The target is the VraC protein from Staphylococcus.

Target sequence: MPSYSNLGPEDVEQQWVHFDEGEVERYRMLIGDVDDGSRSVPVLYCARLWPEFDLFQAINGQELKLRETNVEQNLTLDVHRRYLAELRVLNVRQIRHFSKYQLQLVLYEEGQLAVTIQQTFVKEVRE

Starting antibody Fv, numbered sequentially along each chain: VH: QVQLVQSGAEVKKPGASVKVSCKAFGYTFTKFYIHWVRQAPGQGLEWVGWIDPGDGETNYAQKFQGRVTMTRDTSISTAYMELSRLRSDDTAVYYCARNSRYSPAIAIWGQGTMVTVSS VL: DIQMTQSPSSVSASVGDRVTIACRASESVASTLNWYQQRPGKAPQLLIYAASTLQSGVPSRFSGSGSGTDFTLTINSLQPEDFATYYCQQQISRTSTFGGGTKLEIK

Predicted starting complex, target first:
């Protein structure tokens, strides 16, 4: 199997994504959100999109640990819409047995910036 | 090997319809979009629309809205484009194409199907 | 639909030259712009996606830049196989649009 340890800045993956109404409703119940019949998607639910990206799967595994999350939301997300999602590698640092990855996910609604999520992951690299 | 294989050339009269098929090989058909792009002789590329084979959702360029229908049959990994009320300026090569692994950008192209509309 | 305007419509150049091709969108497409190469009689091939990311297998002499509405494709040190027609394409909206194309001819 080829190694993905050479992931670097300017690596980009884009996908059209949408949110399943039933799964979003289940998520709201888990976090104690009030069911008001809203079609909106809680912004942190977007963290469930990372596994959809092959670039993220290249580093994913039990040794991958989330260190930091920063979120900016400009538009409400709606279960009935499709969004263009762009995953970008912002930074990669490698210190002997550890790699640090800063990734950015941006969602666009019809060309308008809706959500930006930046997450920093740390992975122990084994020989 | 990832491949898209299209149906053969068609000759049609104005007012008729044409249905072009596109069979996918070497990948999971429902995991990638299928685009249709046409090119009239000596002209540029013109995007017709896409279909998501997973759920059948489509999106068409405004120019083709009301005349084009894109469908698929997931049991045989085949997408279809039907264009109705043909006119002579619909004469073109019609490509089906799949998006790339890392982007909606179009990376895998079929061989093209020539559709000629003449009286 | 977003309109894509390419310039020039054609350019003549020699092997070894540096060529730039421009693409302008009628409204912002952020970085969601792709470049394609089409040789005569062949289907197009993807060169660049997300404005500047090279598709796998594309030589490093190709590069893309820009964001928003103005984009460029640059070919450094032209090779004989680079004489073709080049198209830009946007995909930020649910619909997509190609530019009119730029034909690169041997001088």
């Amino acid at each position: 199997m080829p190694s993905y340890s050479n992931l670097g800045p300017e690596d980009v993956e884009q996908q059209w994504v949408h949110f399943d109404e039933g799964e979003v409703e289940r998520y709201r119940m888990l976090i104690g959100d009030v069911d008001d019949g809203s079609r909106s998607v809680p912004v942190l639910y977007c963290a469930r999109l990372w596994p959809e990206f092959d670039l993220f799967q290249a580093i994913n595994g039990q040794e991958l640990k989330l260190r930091e999350t920063n979120v900016e939301q400009n538009l409400t997300l709606d279960v009935h819409r499709r969004y263009l999602a762009e995953l970008r590698v912002l930074n990669v640092r490698q210190i002997r047995h550890f790699s640090k990855y800063q990734l950015q996910l941006v969602l666009y609604e019809e060309g308008q910036l809706a959500v930006t999520i930046q997450q920093t992951f740390v992975k122990e690299v084994r020989e | 090997q990832v491949q898209l294989v299209q149906s053969g050339a068609e000759v049609k009269k104005p007012g008729a319809s044409v249905k072009v098929s596109c069979k996918a090989f070497g990948y999971t058909f429902t995991k990638f979009y299928i685009h249709w792009v046409r090119q009239a002789p000596g002209q540029g590329l013109e995007w017709v629309g896409w279909i998501d084979p997973g759920d059948g959702e489509t999106n068409y360029a405004q120019k083709f809205q009301g005349r084009v229908t894109m469908t698929r049959d997931t049991s045989i990994s085949t997408a279809y484009m039907e264009l109705s009320r043909l006119r002579s300026d619909d004469t073109a090569v019609y490509y089906c194409a799949r998006n790339s692994r890392y982007s909606p950008a179009i990376a895998i192209w079929g061989q093209g199907t020539m559709v000629t509309v003449s009286s | 639909d977003i309109q894509m305007t390419q310039s020039p419509s054609s350019v003549s150049a020699s092997v070894g030259d540096r060529v730039t091709i421009a693409c302008r969108a009628s409204e912002s497409v952020a970085s969601t712009l792709n470049w394609y190469q089409q040789r005569p009689g062949k289907a197009p091939q993807l060169l660049i996606y997300a404005a500047s990311t090279l598709q796998s297998g594309v030589p490093s002499r190709f590069s893309g830049s820009g964001s928003g509405t103005d984009f460029t494709l640059t070919i450094n040190s032209l090779q004989p196989e680079d004489f073709a027609t080049y198209y830009c394409q946007q995909q930020i909206s649910r619909t997509s649009t190609f530019g009119g194309g730029t034909k690169l001819e041997i001088k």

All structures and binding outcomes here are computer predictions, not measurements.

Q: Is the antibody a worse binder after light A30S+T53R+I92Q?

A: Yes, it is predicted to bind worse, so the start remains the parent sequence. Light A30 and I92 both rest against target Y108, with I92 also reaching target G111, while light T53 only grazes the target. The variant has no reliable pose. Polar replacements may suit the aromatic patch poorly, but no single mutation can be blamed.

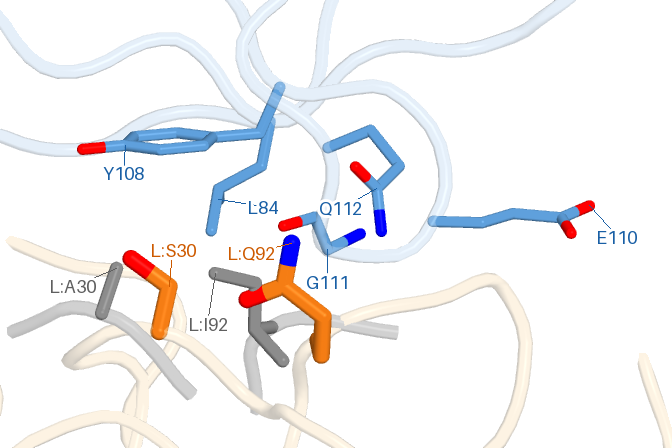
Light I92Q+A30S near target Y108 and G111, with old side chains gray, new ones orange and target residues blue. Only one of the repeated predictions is pictured each time, with dashes for its possible hydrogen bonds; some don't hold up in repeat predictions, and the text doesn't count them.

Q: Quick check on heavy S103I: gain, loss, or wash?

A: A predicted loss, and serine stays. Its hydroxyl, in CDR-H3, hydrogen-bonds to target Q14. Isoleucine is bulkier and lacks that group, a plausible cause, though the variant's placement is uncertain.

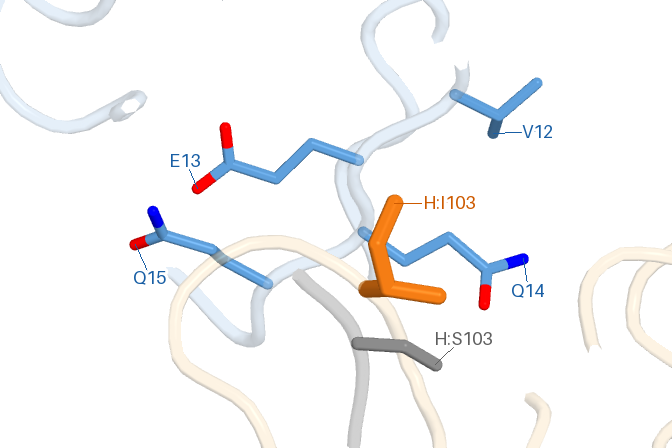
Heavy S103I laid onto the parent sequence's pose, beside target E13, Q14 and Q15.

Q: Does light R94T reduce binding to the target?

A: No, it increases predicted binding and joins the parent sequence. Arginine at this CDR-L3 position only leans on target E110. Threonine keeps that contact, adds side-chain and backbone hydrogen bonds to E110, and touches target W16, suggesting that a short hydroxyl-bearing residue fits better. Elsewhere, heavy W50 meets target R82, and light Y49 loses its hydrogen bond to target V12.

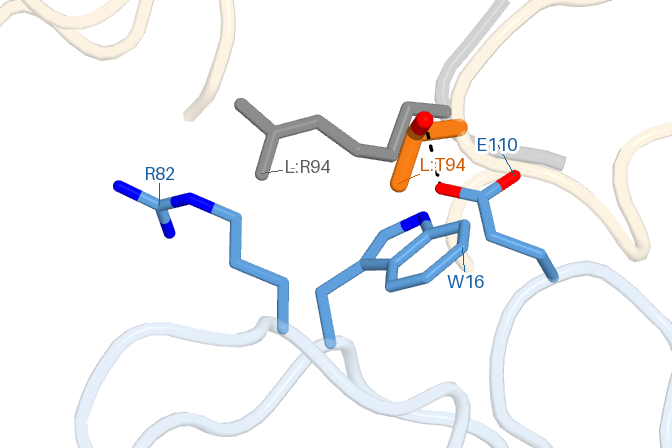
Light R94T with target W16, R82 and E110.

Q: Is binding increased, decreased, or unchanged by light S31Q?

A: Sharply decreased in the prediction, so the mutation is dropped. Light S31, in CDR-L1, only brushes target Q14, E86 and R88, whereas glutamine hydrogen-bonds to R88. These contacts do not explain the loss.

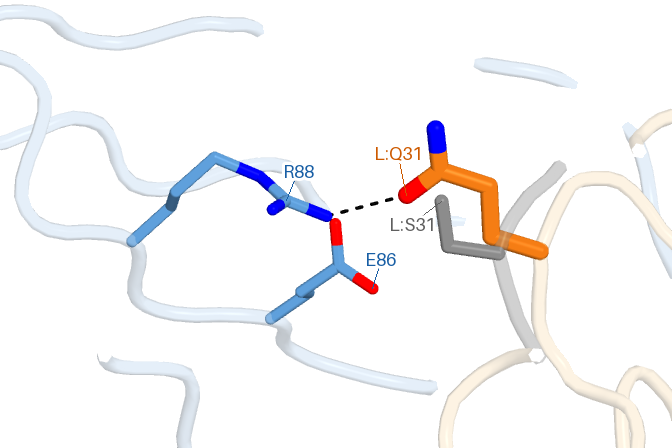
Light S31Q beside target E86 and R88.

Q: In which direction does light A30Y+I92L push binding?

A: Steeply downward, as modelled, and neither mutation is kept. Both original residues lie against target Y108, and the variant cannot be placed with confidence. The patch may not accommodate a larger ring or a differently branched chain, but the two effects are not separated.

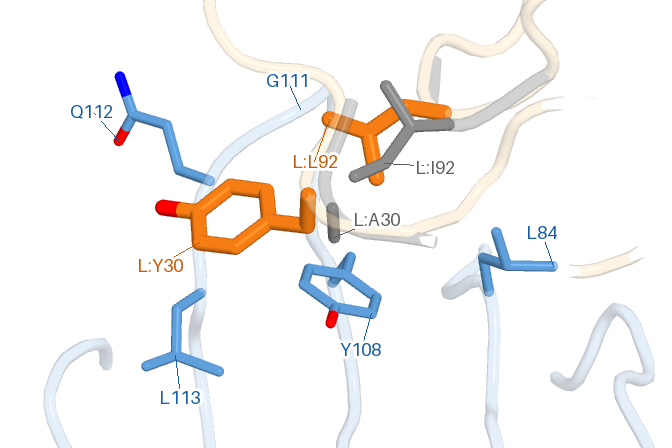
Light I92L+A30Y around target Y108 and G111.

Q: Could you tell me whether heavy R101I+P104T with light I92W weakens or strengthens the grip?

A: It greatly weakens the predicted grip, and the parent sequence stands. In CDR-H3, R101 forms a salt bridge with target D54, and P104 nestles against target Q14, W16 and L84. No dependable pose emerges. Losing the charge, losing proline's rigidity or crowding target Y108 with tryptophan could each contribute.

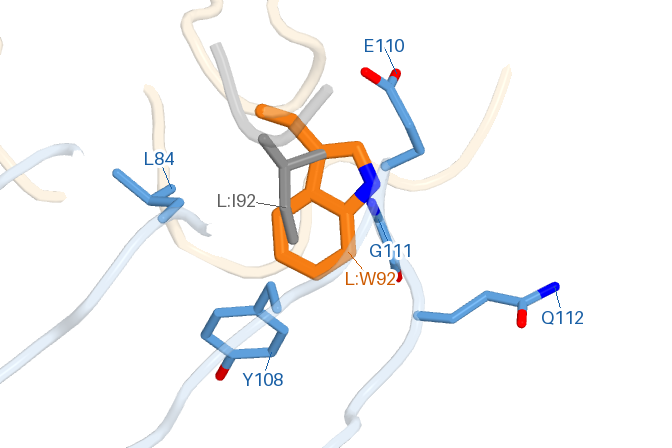
Light I92W near target L84, Y108 and G111.

Q: Does light S52T make a worse binder than the parent sequence?

A: No, it is expected to bind about the same, and serine is retained. Neither residue makes lasting contact with the target from this CDR-L2 position, which probably explains the indifference.

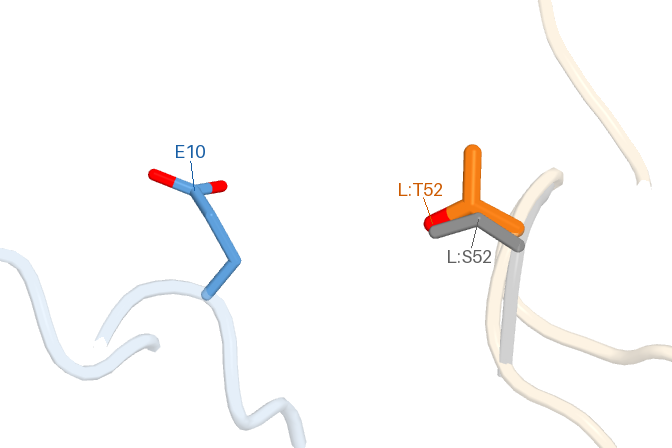
Light S52T with target E10.

Q: Heavy R101L with light S52K+T94M: gain, loss, or wash?

A: A large computed loss, so none is carried forward. Leucine cannot form heavy R101's salt bridge to target D54, and methionine lacks the hydroxyl that light T94 offers target E110. Both seem likelier causes than the change at light 52, away from the contacts, but there is no trustworthy pose to check.

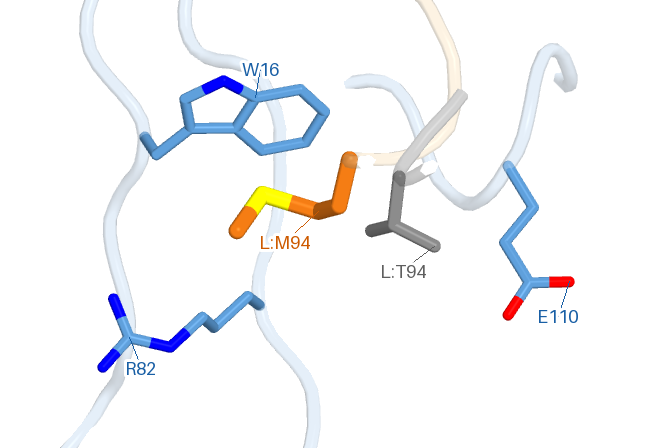
Light T94M among target W16, R82 and E110.

Q: Does light S52Y+I92V+T94R reduce binding?

A: Yes, predicted binding falls a long way, and the step is discarded. It restores the arginine that fared worse at light 94 and shortens the side chain lying on target Y108 and G111. The variant's pose is unresolved, as is each mutation's share.

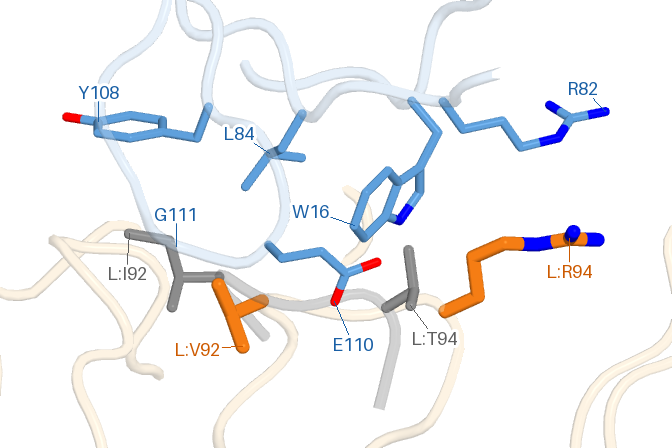
Light I92V+T94R with target W16, Y108 and E110.

Q: Would you class binding after heavy Y102H+S103H as increased, decreased, or unchanged?

A: Decreased, by prediction, so both original residues stay. Heavy Y102 lies against target Y4, E13 and D54, and both it and heavy S103 pair their backbones with target Q14. Heavy H102 holds only target D54, albeit with a hydrogen bond, and heavy H103 hardly reaches Q14. The lost pairing and narrower packing probably account for the decline.

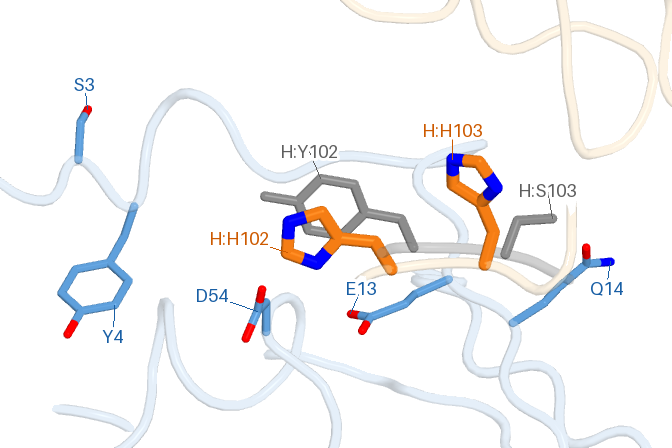
Heavy Y102H+S103H near target Y4, E13, Q14 and D54.

Q: Which way does heavy D52W with light Q91T push binding?

A: Strongly upward in the model, and both enter the parent sequence. Light Q91, in CDR-L3, only skims target W16 and L84, whereas threonine packs against W16 and makes a backbone hydrogen bond to it. Heavy H35 and W50 also close on that tryptophan.

In CDR-H2, W52 has no steady contact, and the salt bridges from heavy D52 and D55 to target R82 disappear. Light T94 gains contact with R82 but loses its hydrogen bonds to target E110. Better enclosure of target W16 may outweigh these losses, though this step alone cannot divide the credit.

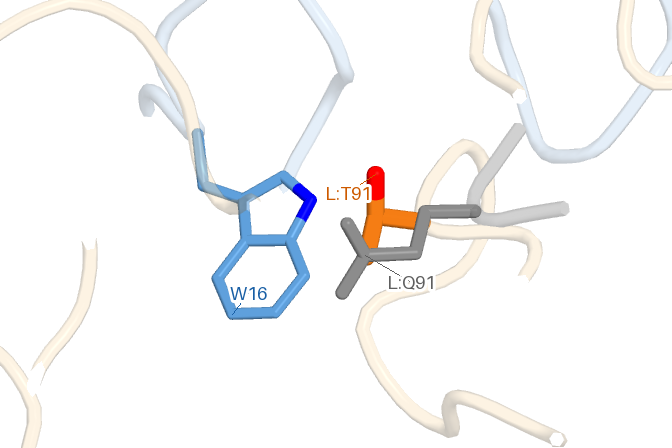
Light Q91T beside target W16.

Q: Can you advise whether light T32V weakens or strengthens the grip?

A: Neither: the predicted grip is essentially unchanged, and the mutation is set aside. Valine is shaped like threonine and preserves this CDR-L1 position's packing against target Q14 and L84. The lost hydrogen bond to Q14 appears dispensable.

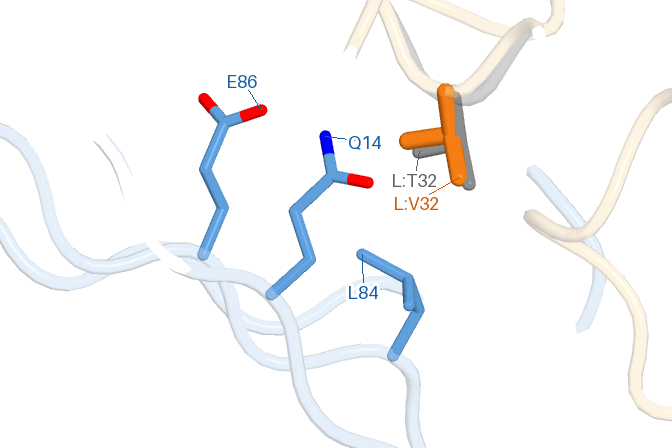
Light T32V with target Q14, L84 and E86.

Q: Is the antibody a worse binder after heavy W52D?

A: No, its computed binding is about the same, and tryptophan stays. Aspartate restores the salt bridge to target R82 without evident benefit. Because this variant undoes half of the earlier pair, it points to light Q91T as the source of that gain.

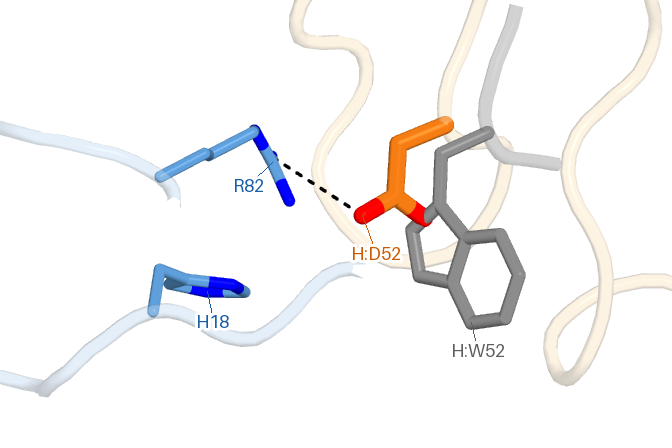
Heavy W52D near target H18 and R82.

Q: Quick check on light E27S+T32V+S93T: gain, loss, or wash?

A: A predicted gain, and all three are kept. Light 27, in CDR-L1, has no stable contact before or after, and light V32 again rests on target Q14 and L84. Light 93, in CDR-L3, trades a hydrogen bond to target E110 for packing against it.

Elsewhere, light S31 bonds to target R88, heavy D55 regains target R82, and light T94 recovers its backbone bond to target E110. Target W16 loses its contacts with heavy H35 and W50 and its bond to light T91. Since light T32V alone changes little, the other mutations or the combination probably supply the gain.

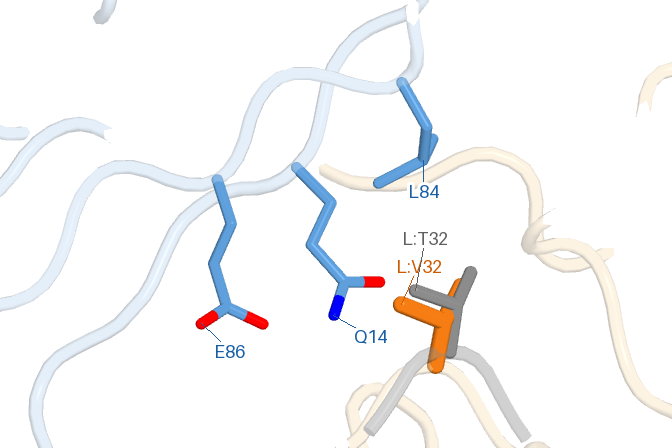
Light T32V beside target Q14 and L84.

The best design carries heavy D52W and light E27S+T32V+Q91T+S93T+R94T, and is predicted to bind far better than the start, with a confidently modelled interface.

Its sequence: VH: QVQLVQSGAEVKKPGASVKVSCKAFGYTFTKFYIHWVRQAPGQGLEWVGWIWPGDGETNYAQKFQGRVTMTRDTSISTAYMELSRLRSDDTAVYYCARNSRYSPAIAIWGQGTMVTVSS VL: DIQMTQSPSSVSASVGDRVTIACRASSSVASVLNWYQQRPGKAPQLLIYAASTLQSGVPSRFSGSGSGTDFTLTINSLQPEDFATYYCQQTITTTSTFGGGTKLEIK

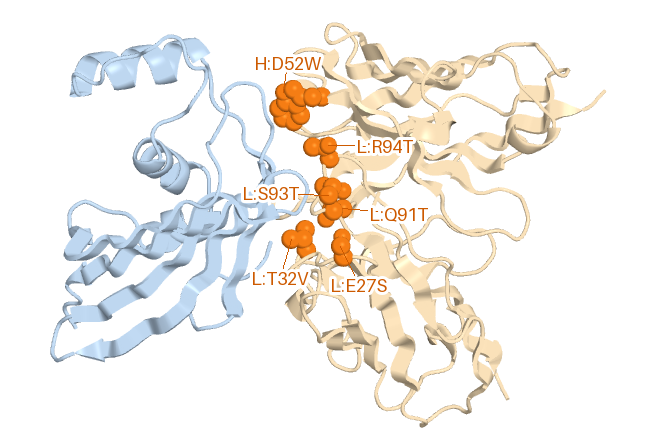
The whole final complex, with the target pale blue, the antibody pale orange and side chains that differ from the start as orange spheres.

Q: What does this target want from a binder?

A: On the heavy chain, the predictions favor a positive R101 opposite target D54, an aromatic Y102 and small S103 pairing backbones with target Q14, and P104 against target W16 and L84. Heavy Y33, W50, D55 and E57 surround target R82, where a further salt bridge from heavy 52 seems optional.

On the light chain, they favor compact threonines over longer residues at 91 and 94, near target W16 and E110, and serine over glutamine at 31. Light 32 accepts threonine or valine. Nonpolar light A30 and I92 cover target Y108.

The predictions argue against bulk at heavy 103. They also discourage replacing light A30 or I92, or heavy R101, Y102 or P104, although that evidence comes only from combined mutations.